# Shaping a nanobody against an MmcQ/YjbR family protein

The target is an MmcQ/YjbR family DNA-binding protein from Bacteroidota.

Target sequence: MSSNDNFRQIALSFAETTEVPHFEKHAFRSNKKIFATLIEESGLGVALLSQAEQYIFCKTDEKNIYPVPNKWGLKGATYLIVKNISKKLLKEILETAYQLSLQPAPAKSK

Starting nanobody, numbered sequentially along the chain: DVQLQESGGGLVQAGGSLRLSCAASGSILDLDVMGWWRQAPGKEREFVARIIGFRDIELADSVKGRFTISIDSAENTLALQMNRLKPEDTAVYYCFAQGRGNYWGQGTQVTVSS

Predicted complex (target, then binder):
């Protein structure tokens, strides 16, 4: 089973999660929030983590788990080199992103 | 919407070198994958080199040891250094990037004479 298949299976295993097109990527959404994306051709994932969670996970494997190098990365968006991350660790990361997506959306319109 | 512009193509003798550049209209830090493809006359477009997530470099077997790909974030450019060029490297070279969408440059001609 490919590392991309592991990513997809893990992400879709969470309650009420759907896979949707998001520009040229596969996105995984729950509670109207995208929590992860995957570019299959390159095996490049992104998990939307808090800054604290990003720091912790990046410290476990800085080569394969690192912030996106833009303002979204400063807020917790984290690159995953999926082929080099164990299935167990990948599940921990994706579950963490999923749990964050369950938090209520901030009030938008006034 | 990202626009990509290649430069640096031209005519070179076999064994020579060329450096291709690709300028992006938006910040390249918003592009997840950047790379080079090429197309020789009468052939399908083929992969040459790419950088994934600014860290993973992949090269086609036919160019390993001869070509080097790099990103200059300060100049907002992608580069391809091509050394020990062979007539078989003759092609139009296309810059490619993937971010919110897939983007292609217009191509630059590289011609390697024997």
């Amino acid at each position: 089973m490919s590392s991309n298949d592991n990513f997809r299976q893990i992400a879709l295993s969470f309650a009420e999660t759907t896979e949707v097109p998001h520009f040229e990527k596969h996105a995984f959404r729950s509670n109207k929030k995208i929590f992860a994306t995957l570019i299959e051709e390159s095996g490049l994932g992104v998990a939307l983590l808090s800054q604290a969670e990003q720091y912790i996970f990046c410290k476990t494997d800085e080569k394969n788990i690192y912030p996106v190098p833009n303002k979204w990365g400063l807020k917790g968006a984290t690159y995953l080199i999926v082929k080099n991350i164990s299935k167990k660790l990948l599940k921990e990361i994706l579950e963490t992103a999923y749990q964050l997506s369950l938090q209520p959306a901030p009030a938008k319109s006034k | 919407d990202v626009q990509l512009q290649e430069s640096g193509g031209g005519l070179v003798q076999a064994g020579g070198s060329l450096r291709l550049s690709c300028a992006a209209s938006g910040s390249i830090l918003d592009l997840d994958v950047m790379g080079w493809w090429r197309q020789a006359p009468g052939k399908e477009r083929e992969f040459v080199a790419r950088i994934i997530g600014f860290r993973d470099i992949e090269l086609a077997d036919s160019v390993k040891g001869r070509f080097t790909i790099s990103i200059d974030s300060a100049e907002n450019t992608l580069a391809l250094q091509m050394n020990r060029l062979k007539p078989e490297d003759t092609a139009v070279y296309y810059c490619f990037a993937q971010g919110r969408g897939n983007y292609w440059g217009q191509g630059t001609q590289v011609t390697v004479s024997s």

Every structure and outcome here is computed by a predictive model rather than measured.

## 1. Asp56→Val and Arg100→Met

The binder's Asp56, in CDR2, rests against target Ile81, and its Arg100, in CDR3, against target Phe23. What happens when both become nonpolar?

Predicted affinity increases, and this mutant becomes the parent for further swaps. Val56 stays against target Ile81, plausibly a better partner for valine than for a charged side chain. Met100 makes a backbone hydrogen bond to target His22, while binder Arg55 and Gly99 gain bonds to target Lys63 and Lys25, respectively. Neither swap can be credited alone.

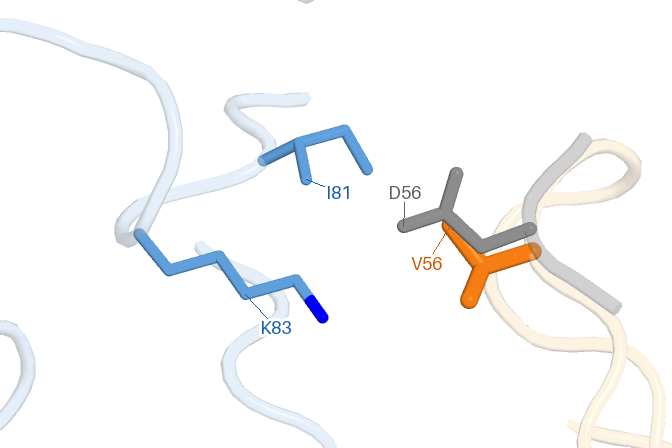
Asp56→Val beside target Ile81 and Lys83, with the old side chain gray, the new one orange and target residues blue. In every panel, a dashed line is a polar contact in that particular model; the discussion ignores those that don't recur across predictions.

## 2. Arg55→Tyr

In CDR2, Arg55 hydrogen-bonds to the backbone of target Glu62 and Lys63 and lies against Tyr66. How does tyrosine compare?

By the model, the mutant is far less likely to bind. Tyr55 leans on target Lys63 but makes neither bond. A rigid ring probably cannot reach the loop's backbone as arginine's flexible, donor-rich side chain does.

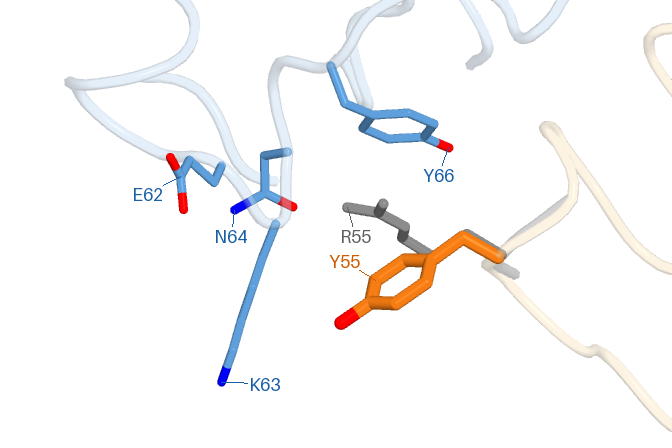
Arg55→Tyr with target Glu62, Lys63 and Tyr66.

## 3. Arg55→Ile

What if the same arginine, with its two bonds to the target backbone and its contact with target Tyr66, gives way to isoleucine?

The swap is predicted to be harmful. Ile55 still meets target Tyr66, but its side chain cannot hydrogen-bond, which suggests that nonpolar contact alone is not enough here.

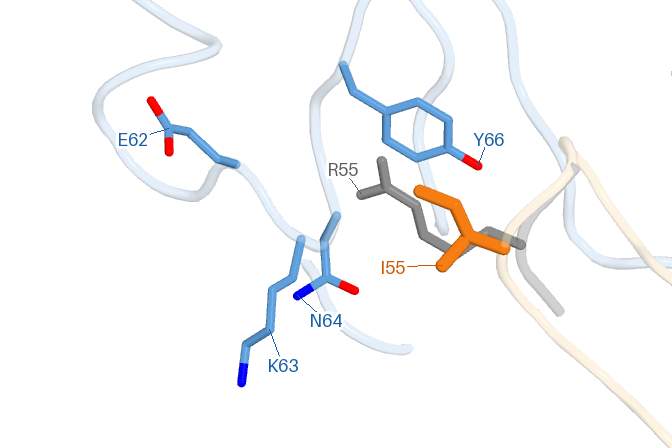
Arg55→Ile with target Glu62, Lys63 and Tyr66.

## 4. Asp32→Ile and Asn102→Ser

Asp32, in CDR1, forms a salt bridge with target Lys25, hydrogen-bonds to Tyr79 and touches both that residue and Ile39. Asn102, in CDR3, only grazes target Phe23. What do isoleucine and serine do in their places?

Predicted affinity decreases sharply. The model cannot place this mutant reliably, so its contacts are unknown. Losing the aspartate's polar interactions is a likely cause, though the serine may contribute.

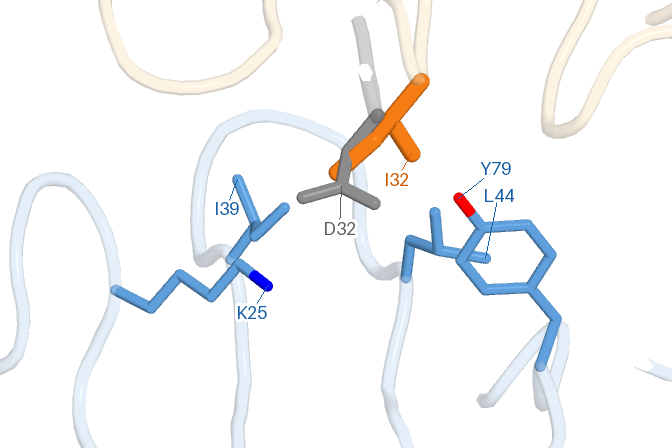
Asp32→Ile among target Lys25, Ile39, Leu44 and Tyr79.

## 5. Phe54→Lys

The ring of Phe54, in CDR2, sits against target Pro69. How does a flexible, charged side chain fare there?

The mutant is less likely to bind, by the model. Lys54 only brushes target Pro69 and Tyr79. Binder Leu29 loses its backbone bond to target Asn70, although binder Arg50 gains a bond to target Glu41. The proline and tyrosine rings probably prefer a broad, nonpolar partner.

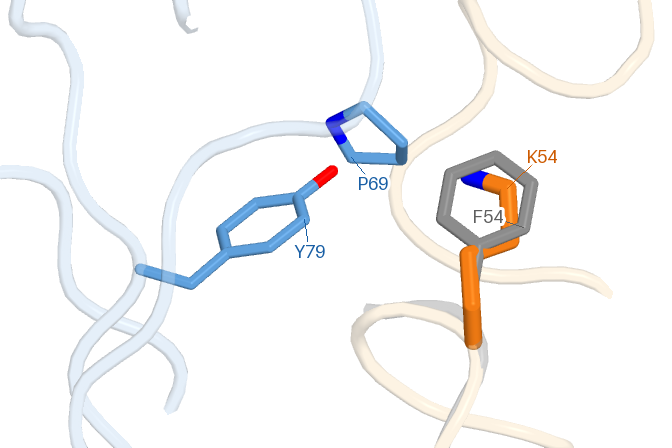
Phe54→Lys next to target Pro69 and Tyr79.

## 6. Val56→Pro and Gly99→Trp

Binder Val56 touches target Ile81, and Gly99, in CDR3, bonds through its backbone to target Lys25. What follows from placing proline and tryptophan here?

The pair is predicted to be very harmful, and the nanobody shifts on the target. Trp99 keeps the bond and reaches target Val68, Trp72 and Ala77, but Pro56 finds no lasting partner. Binder Asp30 trades target Asn70 for Lys71 and Trp72, and CDR2 loses hydrogen bonds to target Tyr66 and Glu62. The new contacts seem not to repay the loosening of CDR2, which either swap could cause.

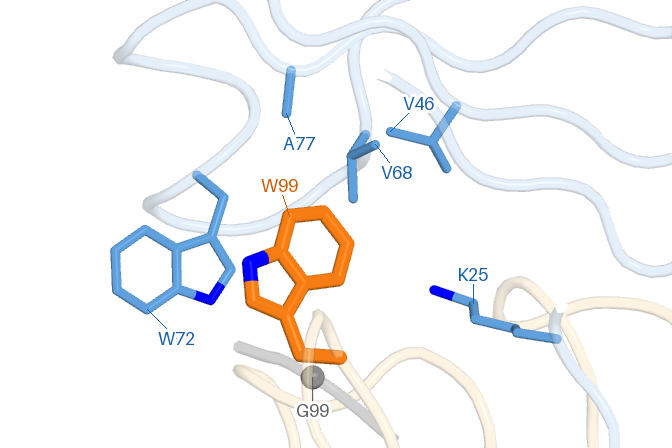
Gly99→Trp near target Lys25, Val68, Trp72 and Ala77, with the old binder overlaid on the new pose.

## 7. Gly53→Ala

Gly53, in CDR2, offers only a backbone hydrogen bond to target Tyr66. What difference does a methyl group make?

The swap is predicted to be helpful, and this mutant becomes the parent. Ala53 keeps the bond and nestles against target Leu44, Tyr66 and Tyr79, probably filling a small hydrophobic hollow. That apparently outweighs the contacts lost between binder Leu29, Arg55 and Gln98 and target Asn70, Lys63 and Ile39, respectively.

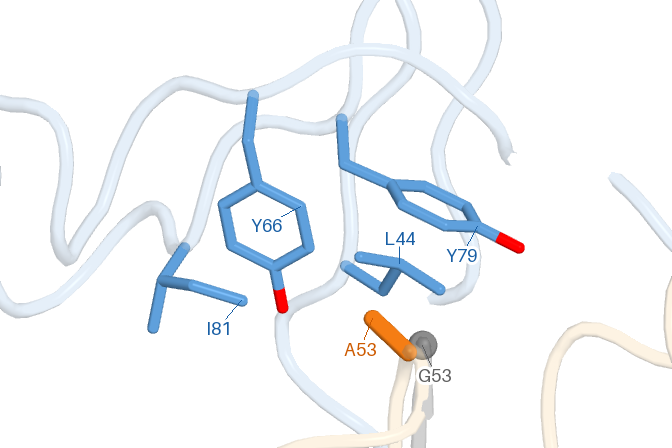
Gly53→Ala among target Leu44, Tyr66, Tyr79 and Ile81.

## 8. Leu31→Thr and Gly101→Ser

Leu31, in CDR1, hardly reaches target Tyr79, and Gly101, in CDR3, has no consistent partner. Do small polar residues change anything?

Predicted affinity decreases. Thr31 remains at the fringe of target Tyr79, Ser101 skims target Glu24, and binder Gln98 regains target Ile39. These contacts do not explain the decline.

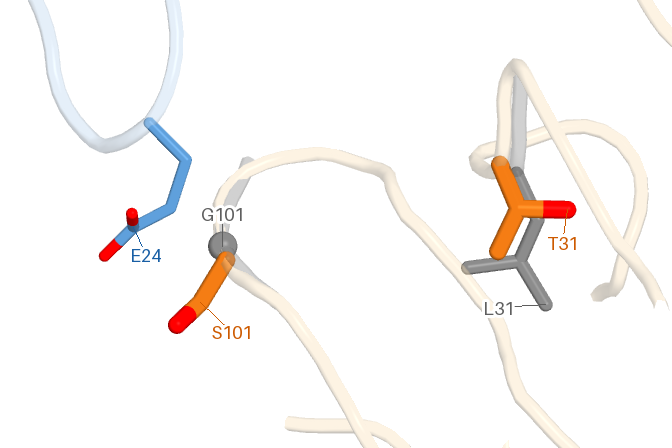
Gly101→Ser and Leu31→Thr, shown with target Glu24.

## 9. Arg55→Tyr

With Ala53 in the parent, binder Arg55 bonds to the backbone of target Glu62 and lies along Tyr66. How does tyrosine fare in this setting?

Once again, the model finds the mutant much less likely to bind. Tyr55 keeps contact with target Tyr66 this time, but the hydrogen bond disappears. Its loss in both settings points to that bond as the arginine's likely contribution.

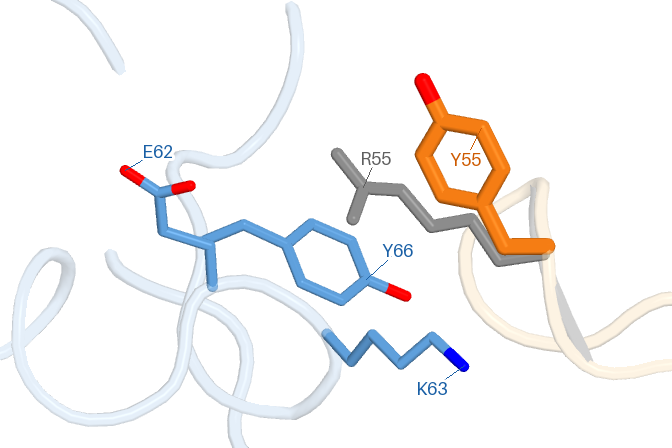
Arg55→Tyr beside target Glu62, Lys63 and Tyr66.

## 10. Ile52→Arg

Ile52, in CDR2, presses against target Ser42 and Leu44. What does a long, positive side chain do here?

It brings a large decrease in predicted affinity. Arg52 touches target Ser42 and bonds to its backbone, but leaves Leu44 and comes close to Lys83. Charge repulsion and lost hydrophobic contact probably cost more than the new bond provides.

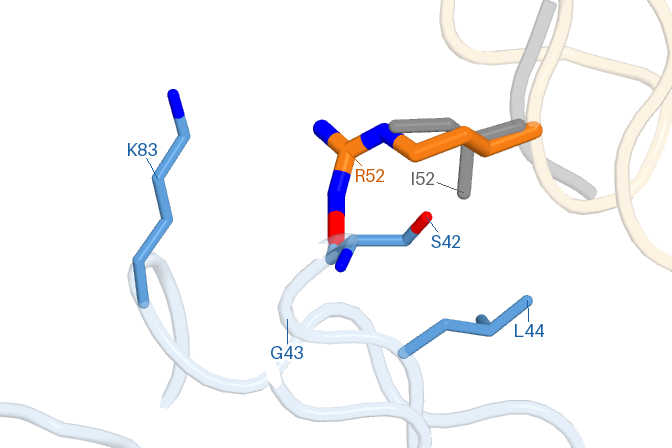
Ile52→Arg with target Ser42, Leu44 and Lys83.

## 11. Arg50→Gln

Arg50, in CDR2, donates a hydrogen bond to the backbone of target Glu41. How does glutamine, another donor, compare?

This swap is predicted to be harmful. Gln50 makes only glancing contact with target Ser42, and the bond is gone. Glutamine is shorter than arginine and probably cannot span the gap.

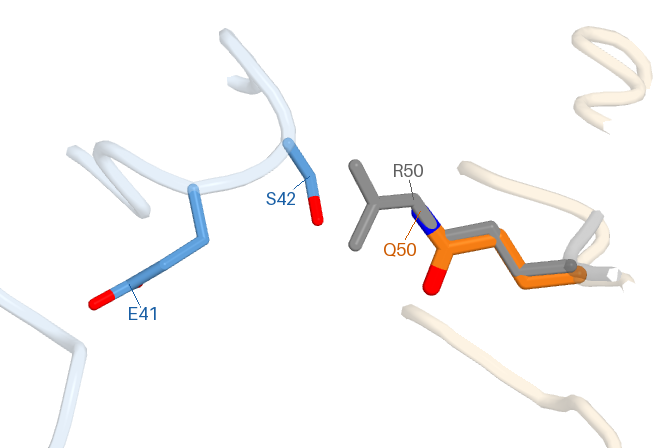
Arg50→Gln near target Glu41 and Ser42.

## 12. Asn102→Leu

In this parent, binder Asn102 rests on target Glu24. What if a nonpolar residue of similar size replaces it?

The swap is predicted to be harmless but offers no clear gain, so the parent keeps asparagine. Leu102 sits against the same glutamate, while binder Gln98 bonds to that residue's backbone and touches target Ile39. The contact at position 102 appears not to need an amide.

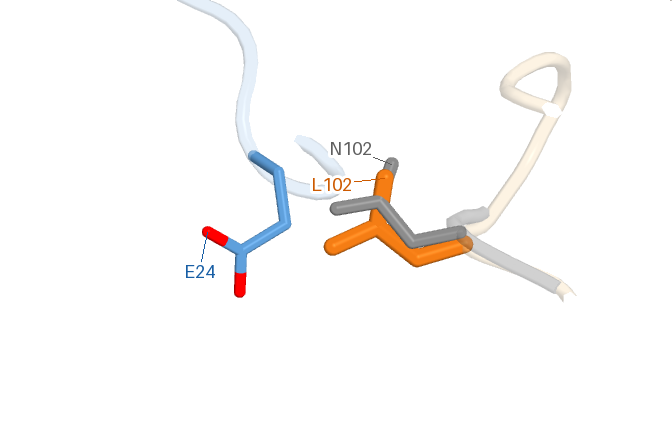
Asn102→Leu beside target Glu24.

## 13. Met100→Phe

Binder Met100 now only brushes target Phe23. What does an aromatic ring do at this spot?

By the model, the mutant is less likely to bind. Phe100 settles against target His22 and Phe23, but binder Leu29 loses its contact with target Pro69. A closer fit in CDR3 may come at the expense of CDR1.

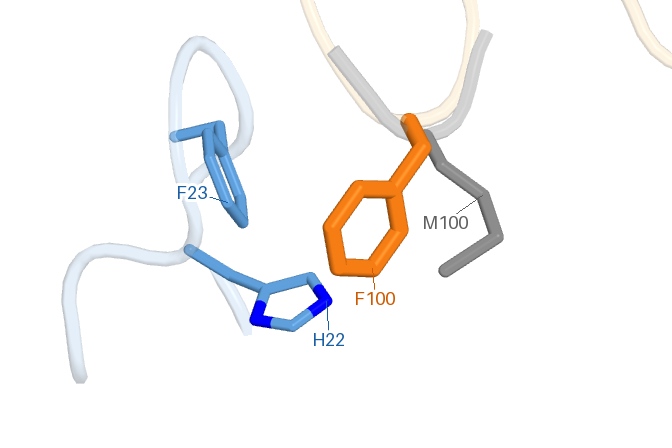
Met100→Phe with target His22 and Phe23.

## 14. Asp32→Phe

Binder Asp32 pairs with the charge of target Lys25 and both touches and hydrogen-bonds to Tyr79. How does phenylalanine compare?

Predicted affinity decreases steeply. Phe32 contacts target Ile39, Leu44 and Tyr79 but makes neither polar interaction, and binder Phe54 loses touch with that tyrosine. The ring probably sacrifices well-placed bonds while crowding its neighbors.

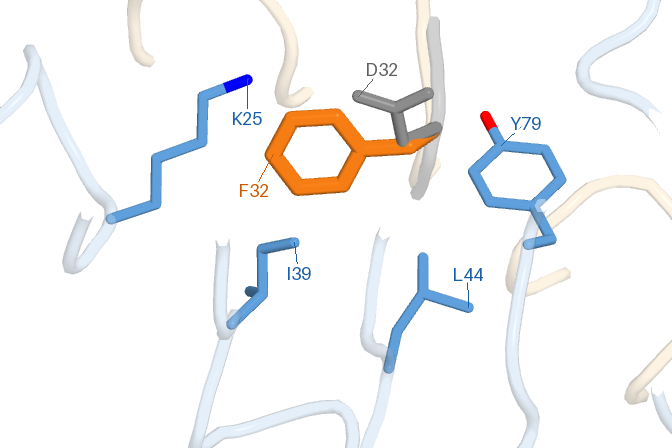
Asp32→Phe among target Lys25, Ile39, Leu44 and Tyr79.

## 15. Arg55→Ser

Binder Arg55 reaches the backbone of target Glu62 while lying against Tyr66. What happens with a small polar side chain?

Serine is predicted to be harmful. It loses the bond and scarcely meets target Tyr66. Together with the tyrosine and isoleucine mutants, this suggests that the position needs both flexible reach and a hydrogen-bonding tip.

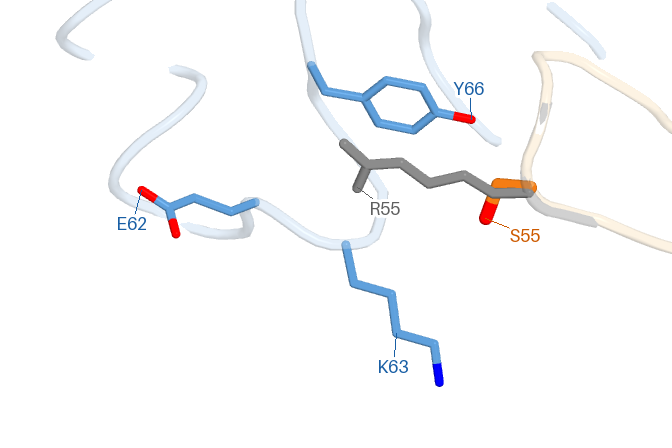
Arg55→Ser with target Glu62, Lys63 and Tyr66.

## 16. Asp32→Glu

The carboxylate of binder Asp32 engages target Lys25 and Tyr79. What if the same charge sits on a side chain one carbon longer?

The model rates this mutant far less likely to bind, even though Glu32 keeps both interactions. Nearby, binder Leu29 and Asp30 lose target Pro69 and Asn70, while binder Ile28, Val33 and Glu58 pick up target Pro69, Ser42 and Lys83, respectively. The extra length may displace CDR1, though the contacts do not fully explain so large an effect.

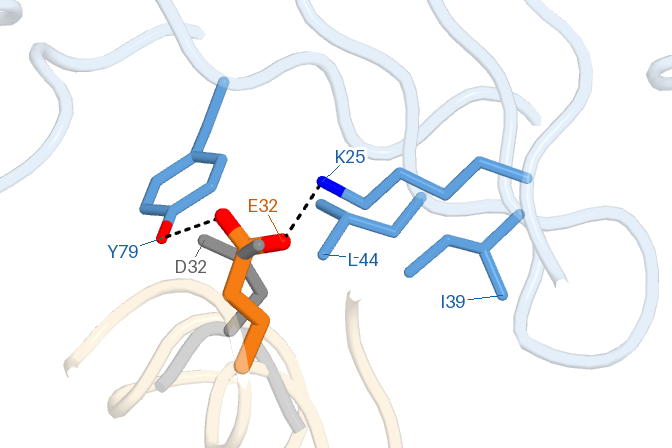
Asp32→Glu among target Lys25, Ile39, Leu44 and Tyr79.

## 17. Leu29→Met and Ala53→Val

Leu29, in CDR1, touches target Pro69. Binder Ala53 sits among target Leu44, Tyr66 and Tyr79, with a backbone bond to Tyr66. How do two other nonpolar residues fare?

Together they are predicted to be strongly harmful, and the model finds no dependable arrangement for the complex. Branched valine may overfill the space that alanine occupies, but an effect of methionine cannot be excluded.

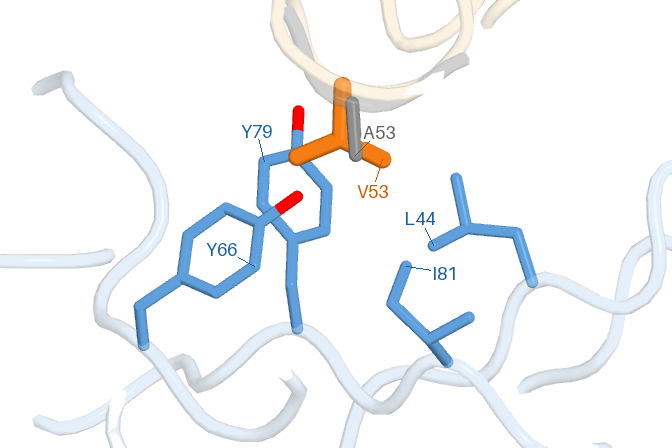
Ala53→Val near target Leu44, Tyr66 and Tyr79, with the mutant overlaid on the parent's pose.

## 18. Glu58→Lys and Gly101→Tyr

Glu58, in CDR2, lies just within reach of target Lys83, while binder Gly101 makes no stable contact. What comes of reversing the charge at one and adding a ring at the other?

Predicted affinity decreases greatly. Tyr101 finds target Phe23, but Lys58 puts a positive charge beside target Lys83. Repulsion is a plausible cause, as with Ile52→Arg, although losing glycine's flexibility could also matter.

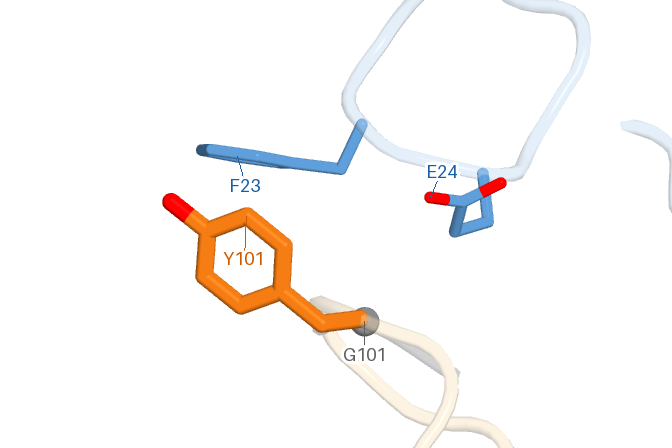
Gly101→Tyr with target Phe23 and Glu24.

## 19. Leu29→Lys and Ala53→Met

Binder Leu29 leans on target Pro69, and binder Ala53 on target Leu44, Tyr66 and Tyr79. What do longer, unbranched side chains do here?

This mutant is much less likely to bind, by the model, and its placement is too uncertain to reveal contacts. Methionine may be too large for the hollow, and lysine may suit the proline poorly, but the two effects cannot be separated.

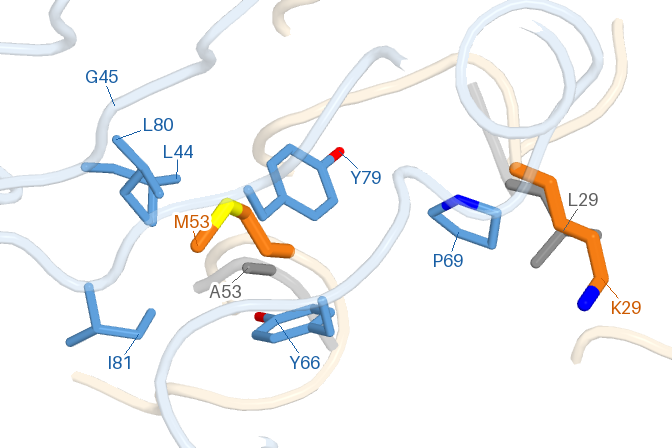
Ala53→Met and Leu29→Lys with target Leu44, Tyr66, Pro69 and Tyr79.

## What this target wants from a binder

The best design is mutant 7, which carries Gly53→Ala, Asp56→Val and Arg100→Met. By the model, it is far more likely to bind than the starting nanobody, and its interface is predicted with confidence.

Final sequence: DVQLQESGGGLVQAGGSLRLSCAASGSILDLDVMGWWRQAPGKEREFVARIIAFRVIELADSVKGRFTISIDSAENTLALQMNRLKPEDTAVYYCFAQGMGNYWGQGTQVTVSS

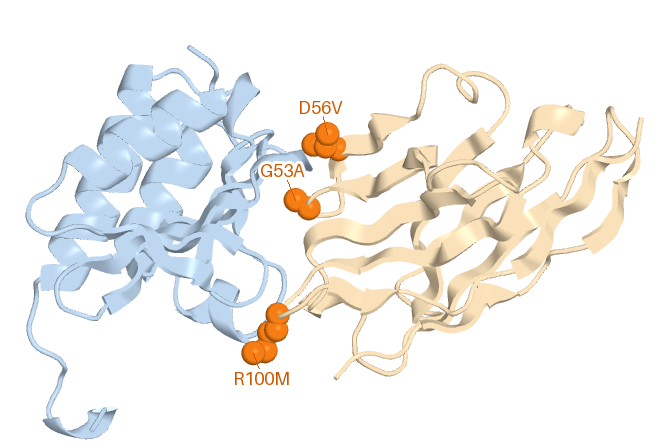
The final complex, with the target pale blue, the binder pale orange and side chains that differ from the start as orange spheres.

The predictions favor an interface carried by CDR2 and CDR1. Its center is nonpolar: binder Ile52, Ala53, Phe54 and Val56 cover the target's Leu44, Tyr66, Pro69, Tyr79 and Ile81. Alanine at 53 is the only swap predicted to help on its own, and larger residues there, tried only alongside swaps at 29, fare far worse. Val56 and Met100 are supported as a pair.

Around that center, the predictions favor polar side chains of a particular length. Binder position 32 needs aspartate for target Lys25 and Tyr79, and even glutamate is a poor substitute. Arginines at binder positions 50 and 55 reach the target backbone at Glu41 and Glu62. Binder Leu29 and Asp30 hold the target's Pro69 and Asn70, while binder position 102 accepts asparagine or leucine.

The modelled results argue against positive charge near target Lys83, charged replacements for binder Ile52 or Phe54, and new aromatic rings in CDR3, which add contacts but appear only in mutants with lower predicted affinity.